# Redesigning a minibinder against calpastatin

Target, calpastatin: MSLDRFIEAQKEDYDMAFREINNGRKRNHYMWYIFPQIKGLGHSSTSRYYGIDGLEEAKEYMENEYLSNNLIKISQKLLDLETDDPIEIFGSTDSKKLKSSMTLFELVSDNEVFSLVLEKYFDGNRDERTLDLANK

Starting minibinder: MSNDKIYHITVKLKNDPEGKEYLVEFIVKPDGLVTEVYLDGKKLKQKDADFVVDIADNAITALEALEKESASVETDNEMLERIVKKYLQ

Backbone model:
Amino acid sequence: MSLDRFIEAQKEDYDMAFREINNGRKRNHYMWYIFPQIKGLGHSSTSRYYGIDGLEEAKEYMENEYLSNNLIKISQKLLDLETDDPIEIFGSTDSKKLKSSMTLFELVSDNEVFSLVLEKYFDGNRDERTLDLANK
Amino acid sequence: MSNDKIYHITVKLKNDPEGKEYLVEFIVKPDGLVTEVYLDGKKLKQKDADFVVDIADNAITALEALEKESASVETDNEMLERIVKKYLQ
């Protein structure tokens, strides 16, 4: 699969997703392509379609100017929010997706934003299933 | 077909004062892909099914690992309320 799946989805939904995060509450369904996760965590066809295929694709994602800038910008917005409770923003299910996404992209990026989100919202804990799948 | 697994997961909303439970059936391929979801016997369309799978992902993973076929999940996800209203009017 190509990164076009993320680009196409974000051209449609990124601005709306950014506004919701800026307002401190996610209301629509975009985690799969706004905060991508490593393939193998989810069981749905949507999670499989948007699953990142290992560290090599995660690196390619961060080398893409549009996708990397969007991910960094929305992750920086999360640092600017006053709350430190990810459940207030995302709910319990999607909080886990955020943790998984930040764990993945920390592995392939020099930008500190991903580790800082993990520190702010998750006490610096990483998603162990993501680490296990990435190490394959 | 005969290799598919069926998981039965009872789902509850955390803030439901009536304590309502919904039985969700997941048809899962040997490779872990959920292909069909039934909410109290009603088949969900693909988009709605995917949201329900997201609620249950950890439970499905645990059932696979433990070789069990049923579990319970409690969720605060408001999408469950919308899906219940859509299918169980």
């Amino acid at each position: 699969m190509s990164l076009d799946r993320f680009i196409e989805a974000q051209k449609e939904d990124y601005d709306m997703a950014f506004r919701e995060i800026n307002n401190g509450r996610k209301r629509n369904h975009y985690m799969w392509y706004i905060f991508p996760q490593i393939k193998g965590l989810g069981h749905s066809s949507t999670s499989r379609y948007y699953g990142i295929d290992g560290l090599e694709e995660a690196k390619e994602y961060m080398e893409n100017e549009y996708l990397s800038n969007n991910l960094i910008k929305i992750s920086q917005k999360l640092l600017d929010l006053e709350t430190d409770d990810p459940i207030e923003i995302f709910g319990s299910t999607d909080s886990k997706k955020l943790k998984s996404s930040m764990t993945l992209f920390e592995l392939v990026s020099d930008n500190e934003v991903f580790s800082l989100v993990l520190e702010k919202y998750f006490d610096g804990n990483r998603d162990e299933r993501t680490l296990d799948l990435a190490n394959k | 077909m005969s290799n598919d697994k069926i998981y039965h997961i009872t789902v509850k909303l955390k803030n439901d004062p009536e304590g309502k439970e919904y039985l969700v059936e997941f048809i899962v391929k040997p490779d872990g892909l959920v292909t069909e979801v039934y909410l109290d016997g009603k088949k969900l369309k693909q988009k709605d099914a995917d949201f329900v799978v997201d609620i249950a992902d950890n439970a499905i993973t645990a059932l696979e690992a433990l070789e069990k076929e049923s579990a319970s999940v409690e969720t605060d996800n408001e999408m469950l309320e919308r899906i219940v209203k859509k299918y169980l009017q």

All structures were generated by modelling, and the effects on binding were predicted from them rather than measured.

## 1. D50Y/D54F

The predicted effect of D50Y/D54F was strongly negative. In the binder's first helix, D50 had hydrogen-bonded to target T46, while D54 had bonded to target W32 and formed a salt bridge with target K97. The mutant could not be placed reliably, perhaps because bulky rings could not replace these polar links.

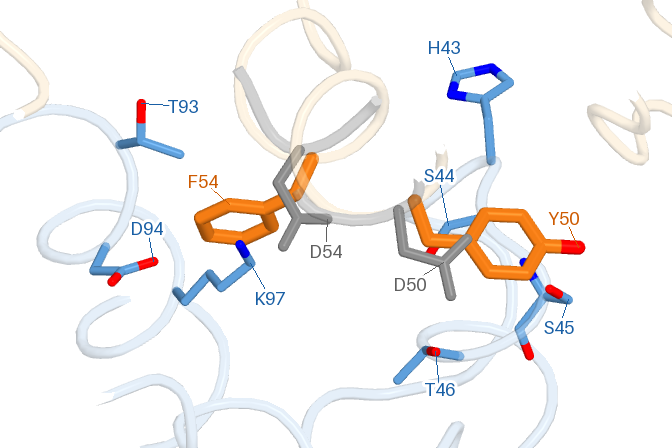
D50Y/D54F overlaid on the earlier pose near target T46 and K97, with old side chains gray, new ones orange and target residues blue. Here and below, any dashes link polar atoms that lie close in one sampled model; the text follows the consensus of the predictions, so the two can differ.

## 2. D54N/I60Y

D54N/I60Y also had a large negative predicted effect, and no dependable pose emerged. Asparagine removed the charge facing target K97, and tyrosine enlarged a helix residue that had rested against target H43. Either could have been responsible.

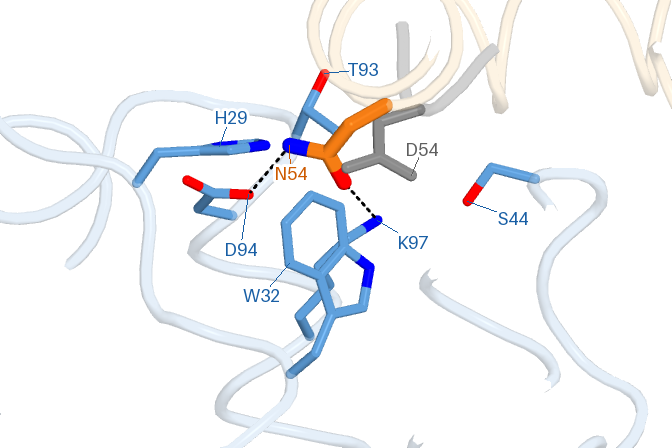
D54N near target W32, D94 and K97.

## 3. D57N

For D57N, the predicted effect was positive. In the first helix, D57 had touched target G42 and hydrogen-bonded to the backbone and side chain of target H43. N57 bonded to the backbones of target L41 and H43, while binder G32 and T61 replaced E64 as partners of that histidine. Unlike a carboxylate, an amide can donate hydrogen bonds, which may have suited this loop's backbone. The mutant became the running best.

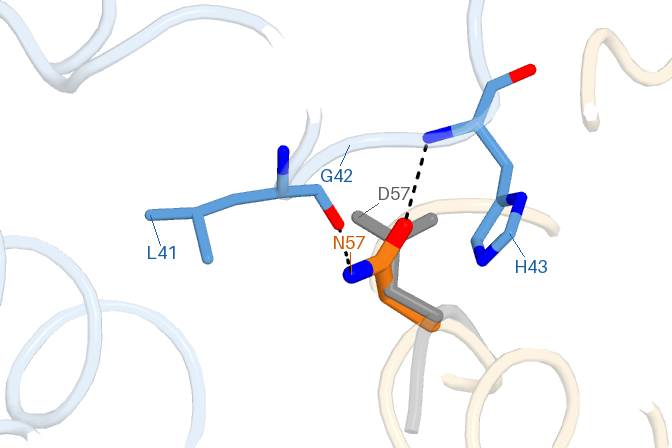
D57N beside target L41, G42 and H43.

## 4. I55V

I55V gave a negative predicted effect. Both isoleucine and the smaller valine only grazed target T93 from the first helix, so the contacts did not explain the decline.

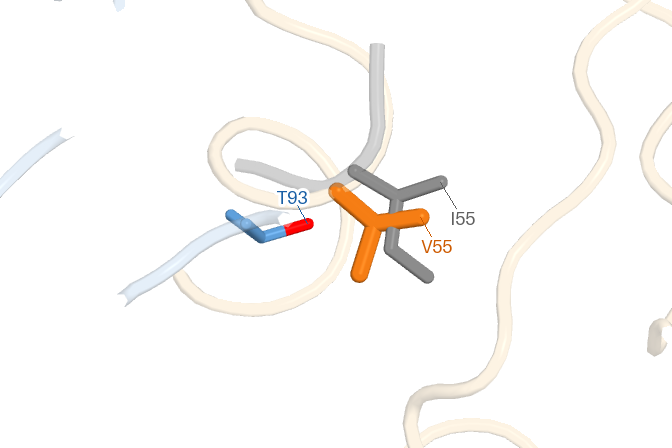
I55V beside target T93.

## 5. T61E/E64L

The prediction for T61E/E64L was strongly negative. In the first helix, E61 kept the hydrogen bond to target H43 and added a salt bridge to target R129, while position 64 stayed peripheral. However, binder N57 lost its bond to the target H43 backbone, and binder D76 lost one to target S92. These losses may have outweighed the new charge pair.

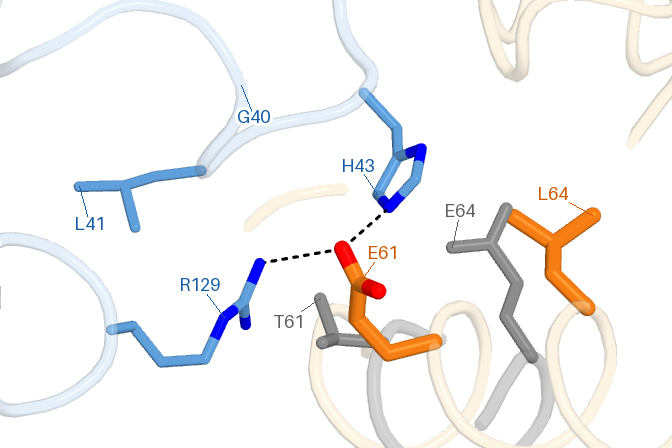
T61E/E64L near target H43 and R129.

## 6. L33E

On its own, L33E had a negative predicted effect. Like leucine, this third-strand glutamate lay against target S45 and R48, and it added a hydrogen bond to the serine. Binder D50 also gained contact with target W32. The cost of partly burying a charge may have exceeded these gains.

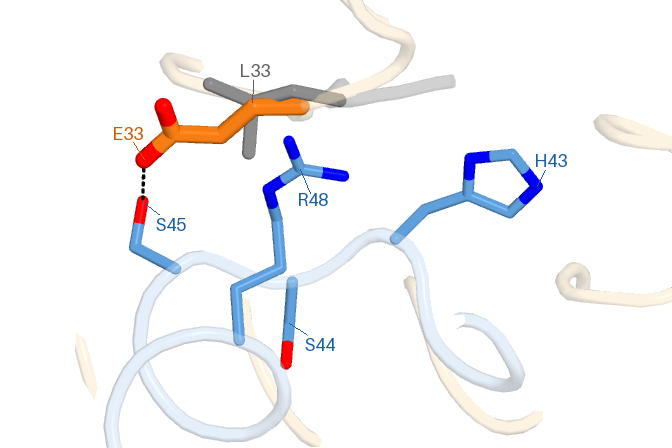
L33E beside target S45 and R48.

## 7. D31E/F51Y

D31E/F51Y was strongly negative in the prediction, leaving the binder's placement uncertain. Its loop residue D31 had formed a salt bridge with target R48, and its helix residue F51 had leaned on target H29. Both substitutions were conservative, but the extra length or the added hydroxyl may not have fitted.

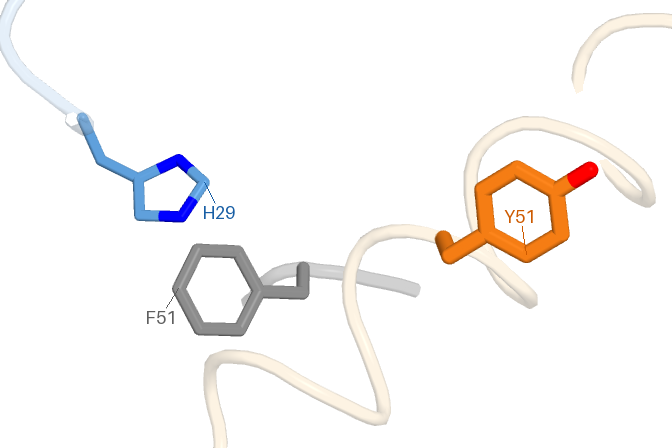
F51Y overlaid on the earlier pose beside target H29.

## 8. L33E/T61E/E64L

Combining L33E/T61E/E64L produced a large negative predicted effect. Binder L33 had contacted target S45 and R48, and binder T61 had bonded to target H43. No trustworthy pose showed what replaced these contacts, but the result agreed with mutants 5 and 6.

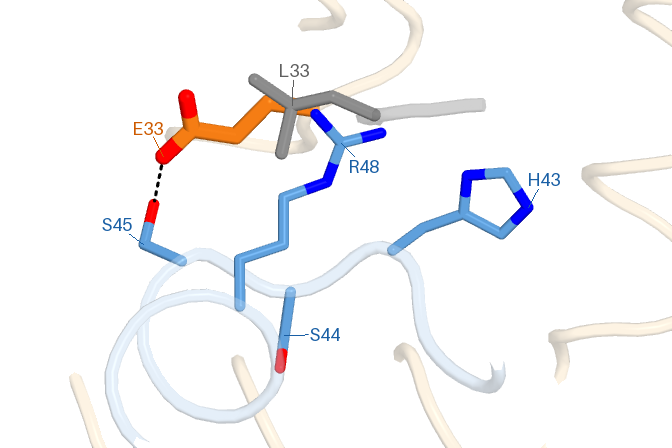
L33E with target H43, S44, S45 and R48.

## 9. L33R/D54S/M79V

With L33R/D54S/M79V, the predicted effect was strongly negative and the binding mode unresolved. Arginine may have repelled target R48, and serine could not keep the salt bridge to target K97. In the binder's second helix, M79 had only brushed target H29.

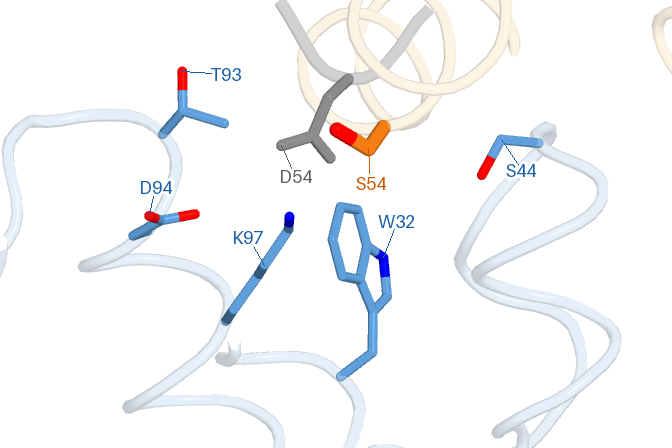
D54S overlaid on the earlier pose near target W32, D94 and K97.

## 10. L33I/N57D/D76G

A large negative predicted effect followed L33I/N57D/D76G. The mutant reshaped the side chain facing target S45 and R48, reversed the helpful D57N, and removed a loop carboxylate that had bonded to target S92. It had no reliable pose, and the contributions could not be separated.

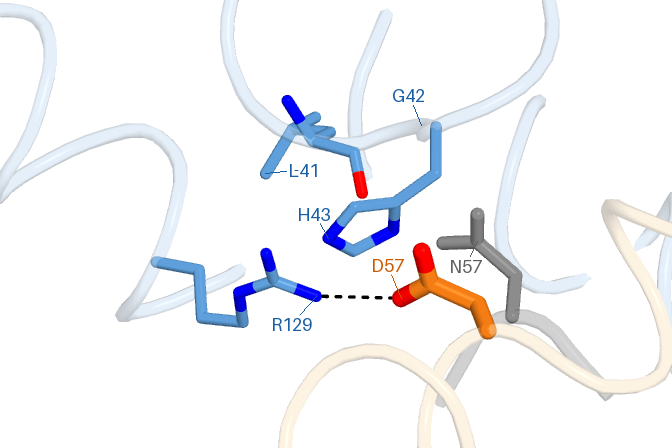
N57D near target L41, G42, H43 and R129.

## 11. L33E/N58S/L88N

L33E/N58S/L88N likewise had a strongly negative predicted effect, with no convincing complex. Binder N58, in the first helix, had scarcely reached target K96, and binder loop residue L88 had lacked a lasting partner. The old contacts did not explain why this fared worse than L33E alone.

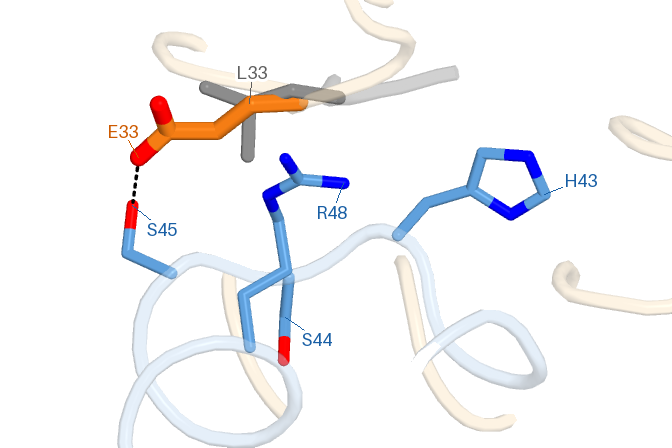
L33E near target S45 and R48.

## 12. L33E/D76T

The predicted effect of L33E/D76T was strongly negative. Binder E33 again bonded to target S45, but T76 lost the aspartate's bonds to target S92, and binder G32 and T61 lost theirs to target H43. New contacts with target W32 and K97 did not compensate. Comparison with mutant 6 suggested that D76 was a useful anchor.

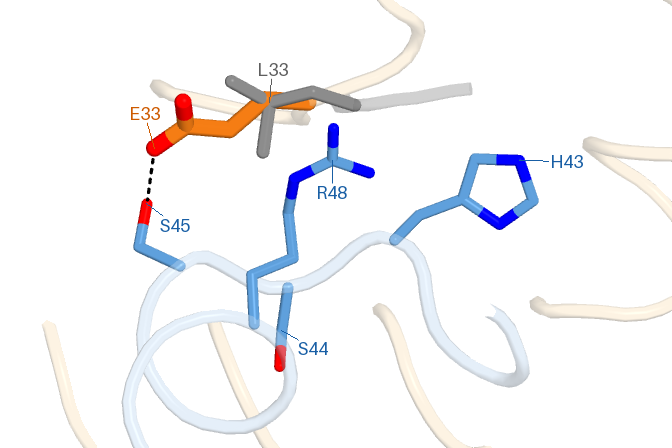
L33E alongside target H43, S45 and R48.

## 13. L33H/D50S

For L33H/D50S, the prediction was strongly negative and the pose uncertain. Histidine replaced the leucine lying against target S45 and R48. Serine may have been too short to reproduce binder D50's contacts with target S44 and T46.

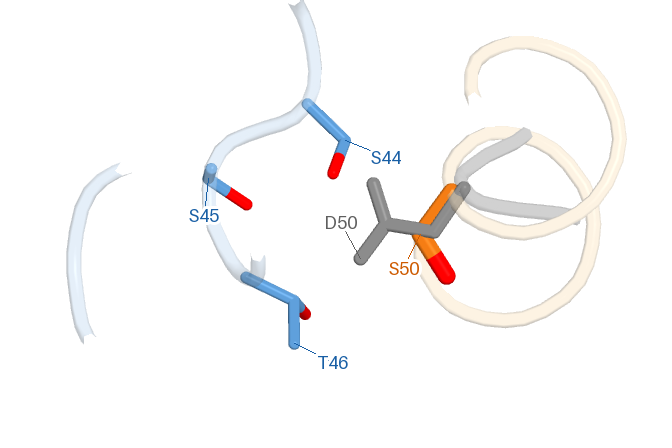
D50S overlaid on the earlier pose near target S44, S45 and T46.

## 14. D50L

D50L alone had a large negative predicted effect and yielded no dependable complex. Leucine resembles aspartate in shape, but its side chain cannot hydrogen-bond to target T46, suggesting that polarity mattered here.

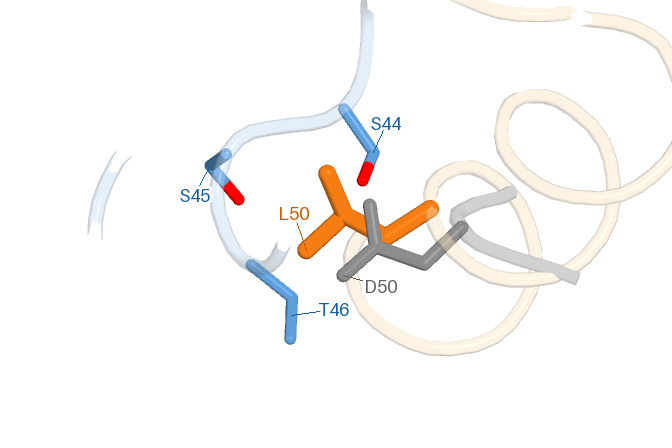
D50L overlaid on the earlier pose beside target S44, S45 and T46.

## 15. L33E/N77D/L80F

L33E/N77D/L80F had a positive predicted effect. Binder loop residue N77 had made no stable contact, whereas D77 hydrogen-bonded to the backbones of target S92 and T93 and to the threonine's side chain. Binder E33 and the V34 backbone gained bonds to target S45, binder K47 formed a salt bridge with target D13 and touched target H29, and binder F80 stayed off the interface.

A carboxylate readily accepts bonds from backbone amides and hydroxyls, making D77 a plausible contributor, although it was never separated from L80F. All three substitutions entered the running best.

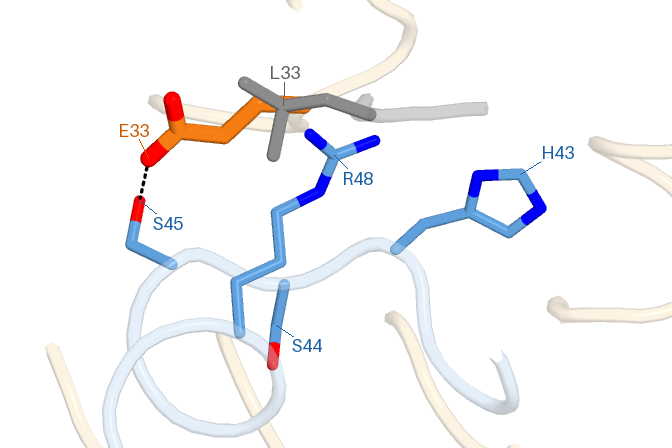
L33E next to target S44, S45 and R48.

## 16. Y7L/I55V

The prediction for Y7L/I55V was positive. Position 7, in the binder's first strand, had no persistent target contact before or after, and V55 only skimmed target T93. Binder G32 and N57 each lost a bond to target H43, and binder V34 lost one to the target S45 side chain. The contacts did not explain the gain. Since I55V had been unfavorable earlier, Y7L or the changed background may have mattered. Both substitutions were carried forward.

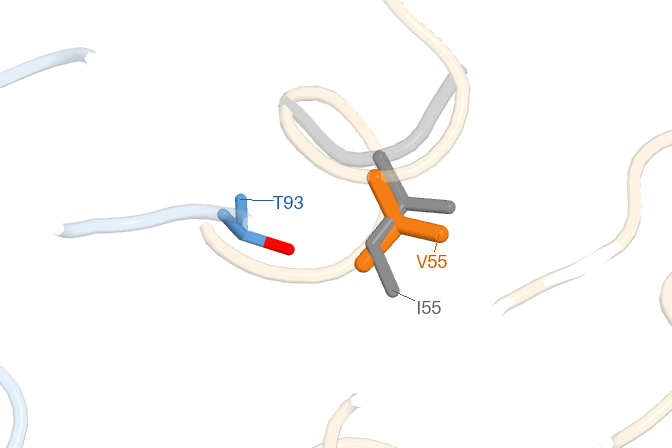
I55V near target T93.

## 17. V34E

V34E brought a strongly negative predicted effect. In the third strand, V34 had rested on target H43 and paired backbone to backbone with target H43 and S45. E34 held no lasting contact, and binder D31 and E33 lost their bonds to target R48 and S45, respectively. Valine favors strands, so replacing it may have loosened this whole edge.

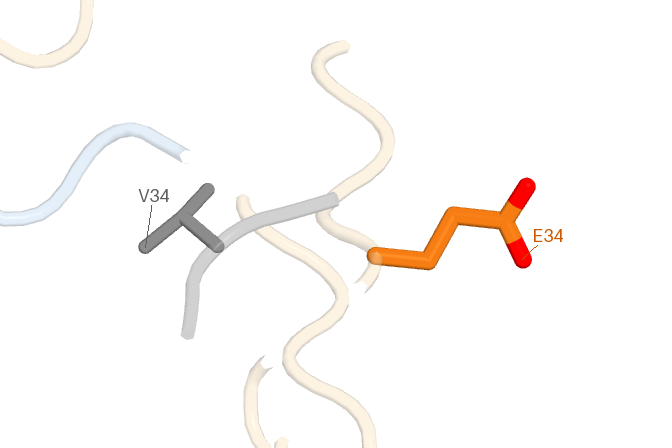
V34E with the old binder overlaid on the new pose and no target residue close enough to draw.

## 18. G32S

The predicted effect of G32S was essentially neutral. This third-strand position gained a backbone hydrogen bond to target H43, and binder K47 reached target W32, but binder V34 lost its backbone pairing with target S45. The changes may have cancelled out, and the running best kept glycine.

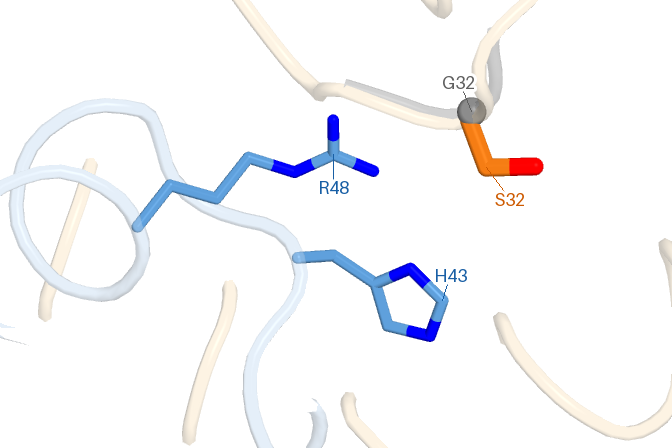
G32S near target H43 and R48.

## 19. D54Q

For D54Q, the predicted effect was strongly negative, and no reliable pose remained. Binder D54 had hydrogen-bonded to target W32 and formed a salt bridge with target K97. Glutamine is polar but uncharged, and every replacement tried here removed the charge, pointing to the salt bridge as a likely requirement.

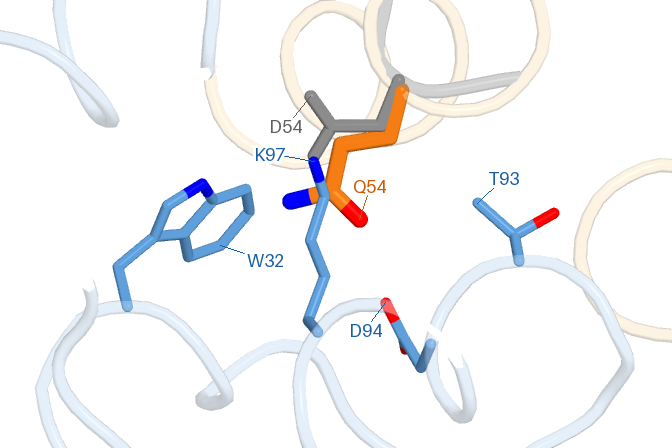
D54Q near target W32, T93, D94 and K97.

## The final design

Mutant 16 was the best overall. It carried Y7L/L33E/I55V/D57N/N77D/L80F, with a confidently modelled interface and a strongly positive predicted effect relative to the start.

Final sequence: MSNDKILHITVKLKNDPEGKEYLVEFIVKPDGEVTEVYLDGKKLKQKDADFVVDVANNAITALEALEKESASVETDDEMFERIVKKYLQ

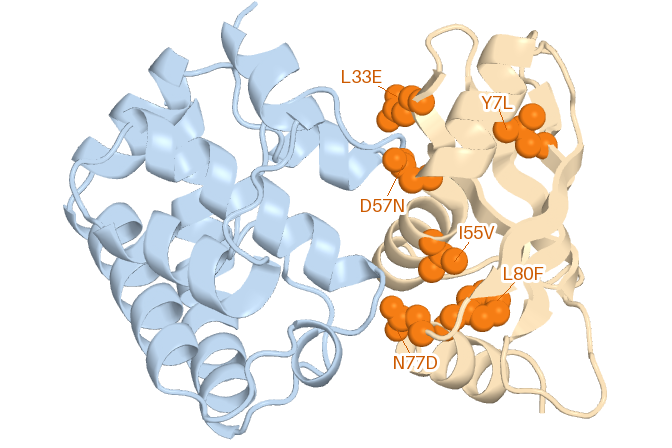
The final complex, with the target pale blue, the binder pale orange and side chains that differ from the start as orange spheres.

## What this target wants from a binder

Along the binder's first helix, the predictions favored short polar side chains: aspartate at 50 for target T46, aspartate at 54 for target W32 and K97, and asparagine at 57 for the target L41 backbone. Binder F51 lay against target H29, while binder V53, I60 and T61 surrounded target H43.

Beside the helix, they favored valine at binder position 34, pairing with the target backbone, while binder D31 met target R48. Aspartates at binder positions 76 and 77 appeared to suit target S92 and T93. Glutamate at binder position 33 was part of an improvement only alongside N77D/L80F.

The predictions argued against removing the binder's carboxylates at 50, 54 or 76, placing glutamate at 34, or adding a salt bridge at the expense of established hydrogen bonds.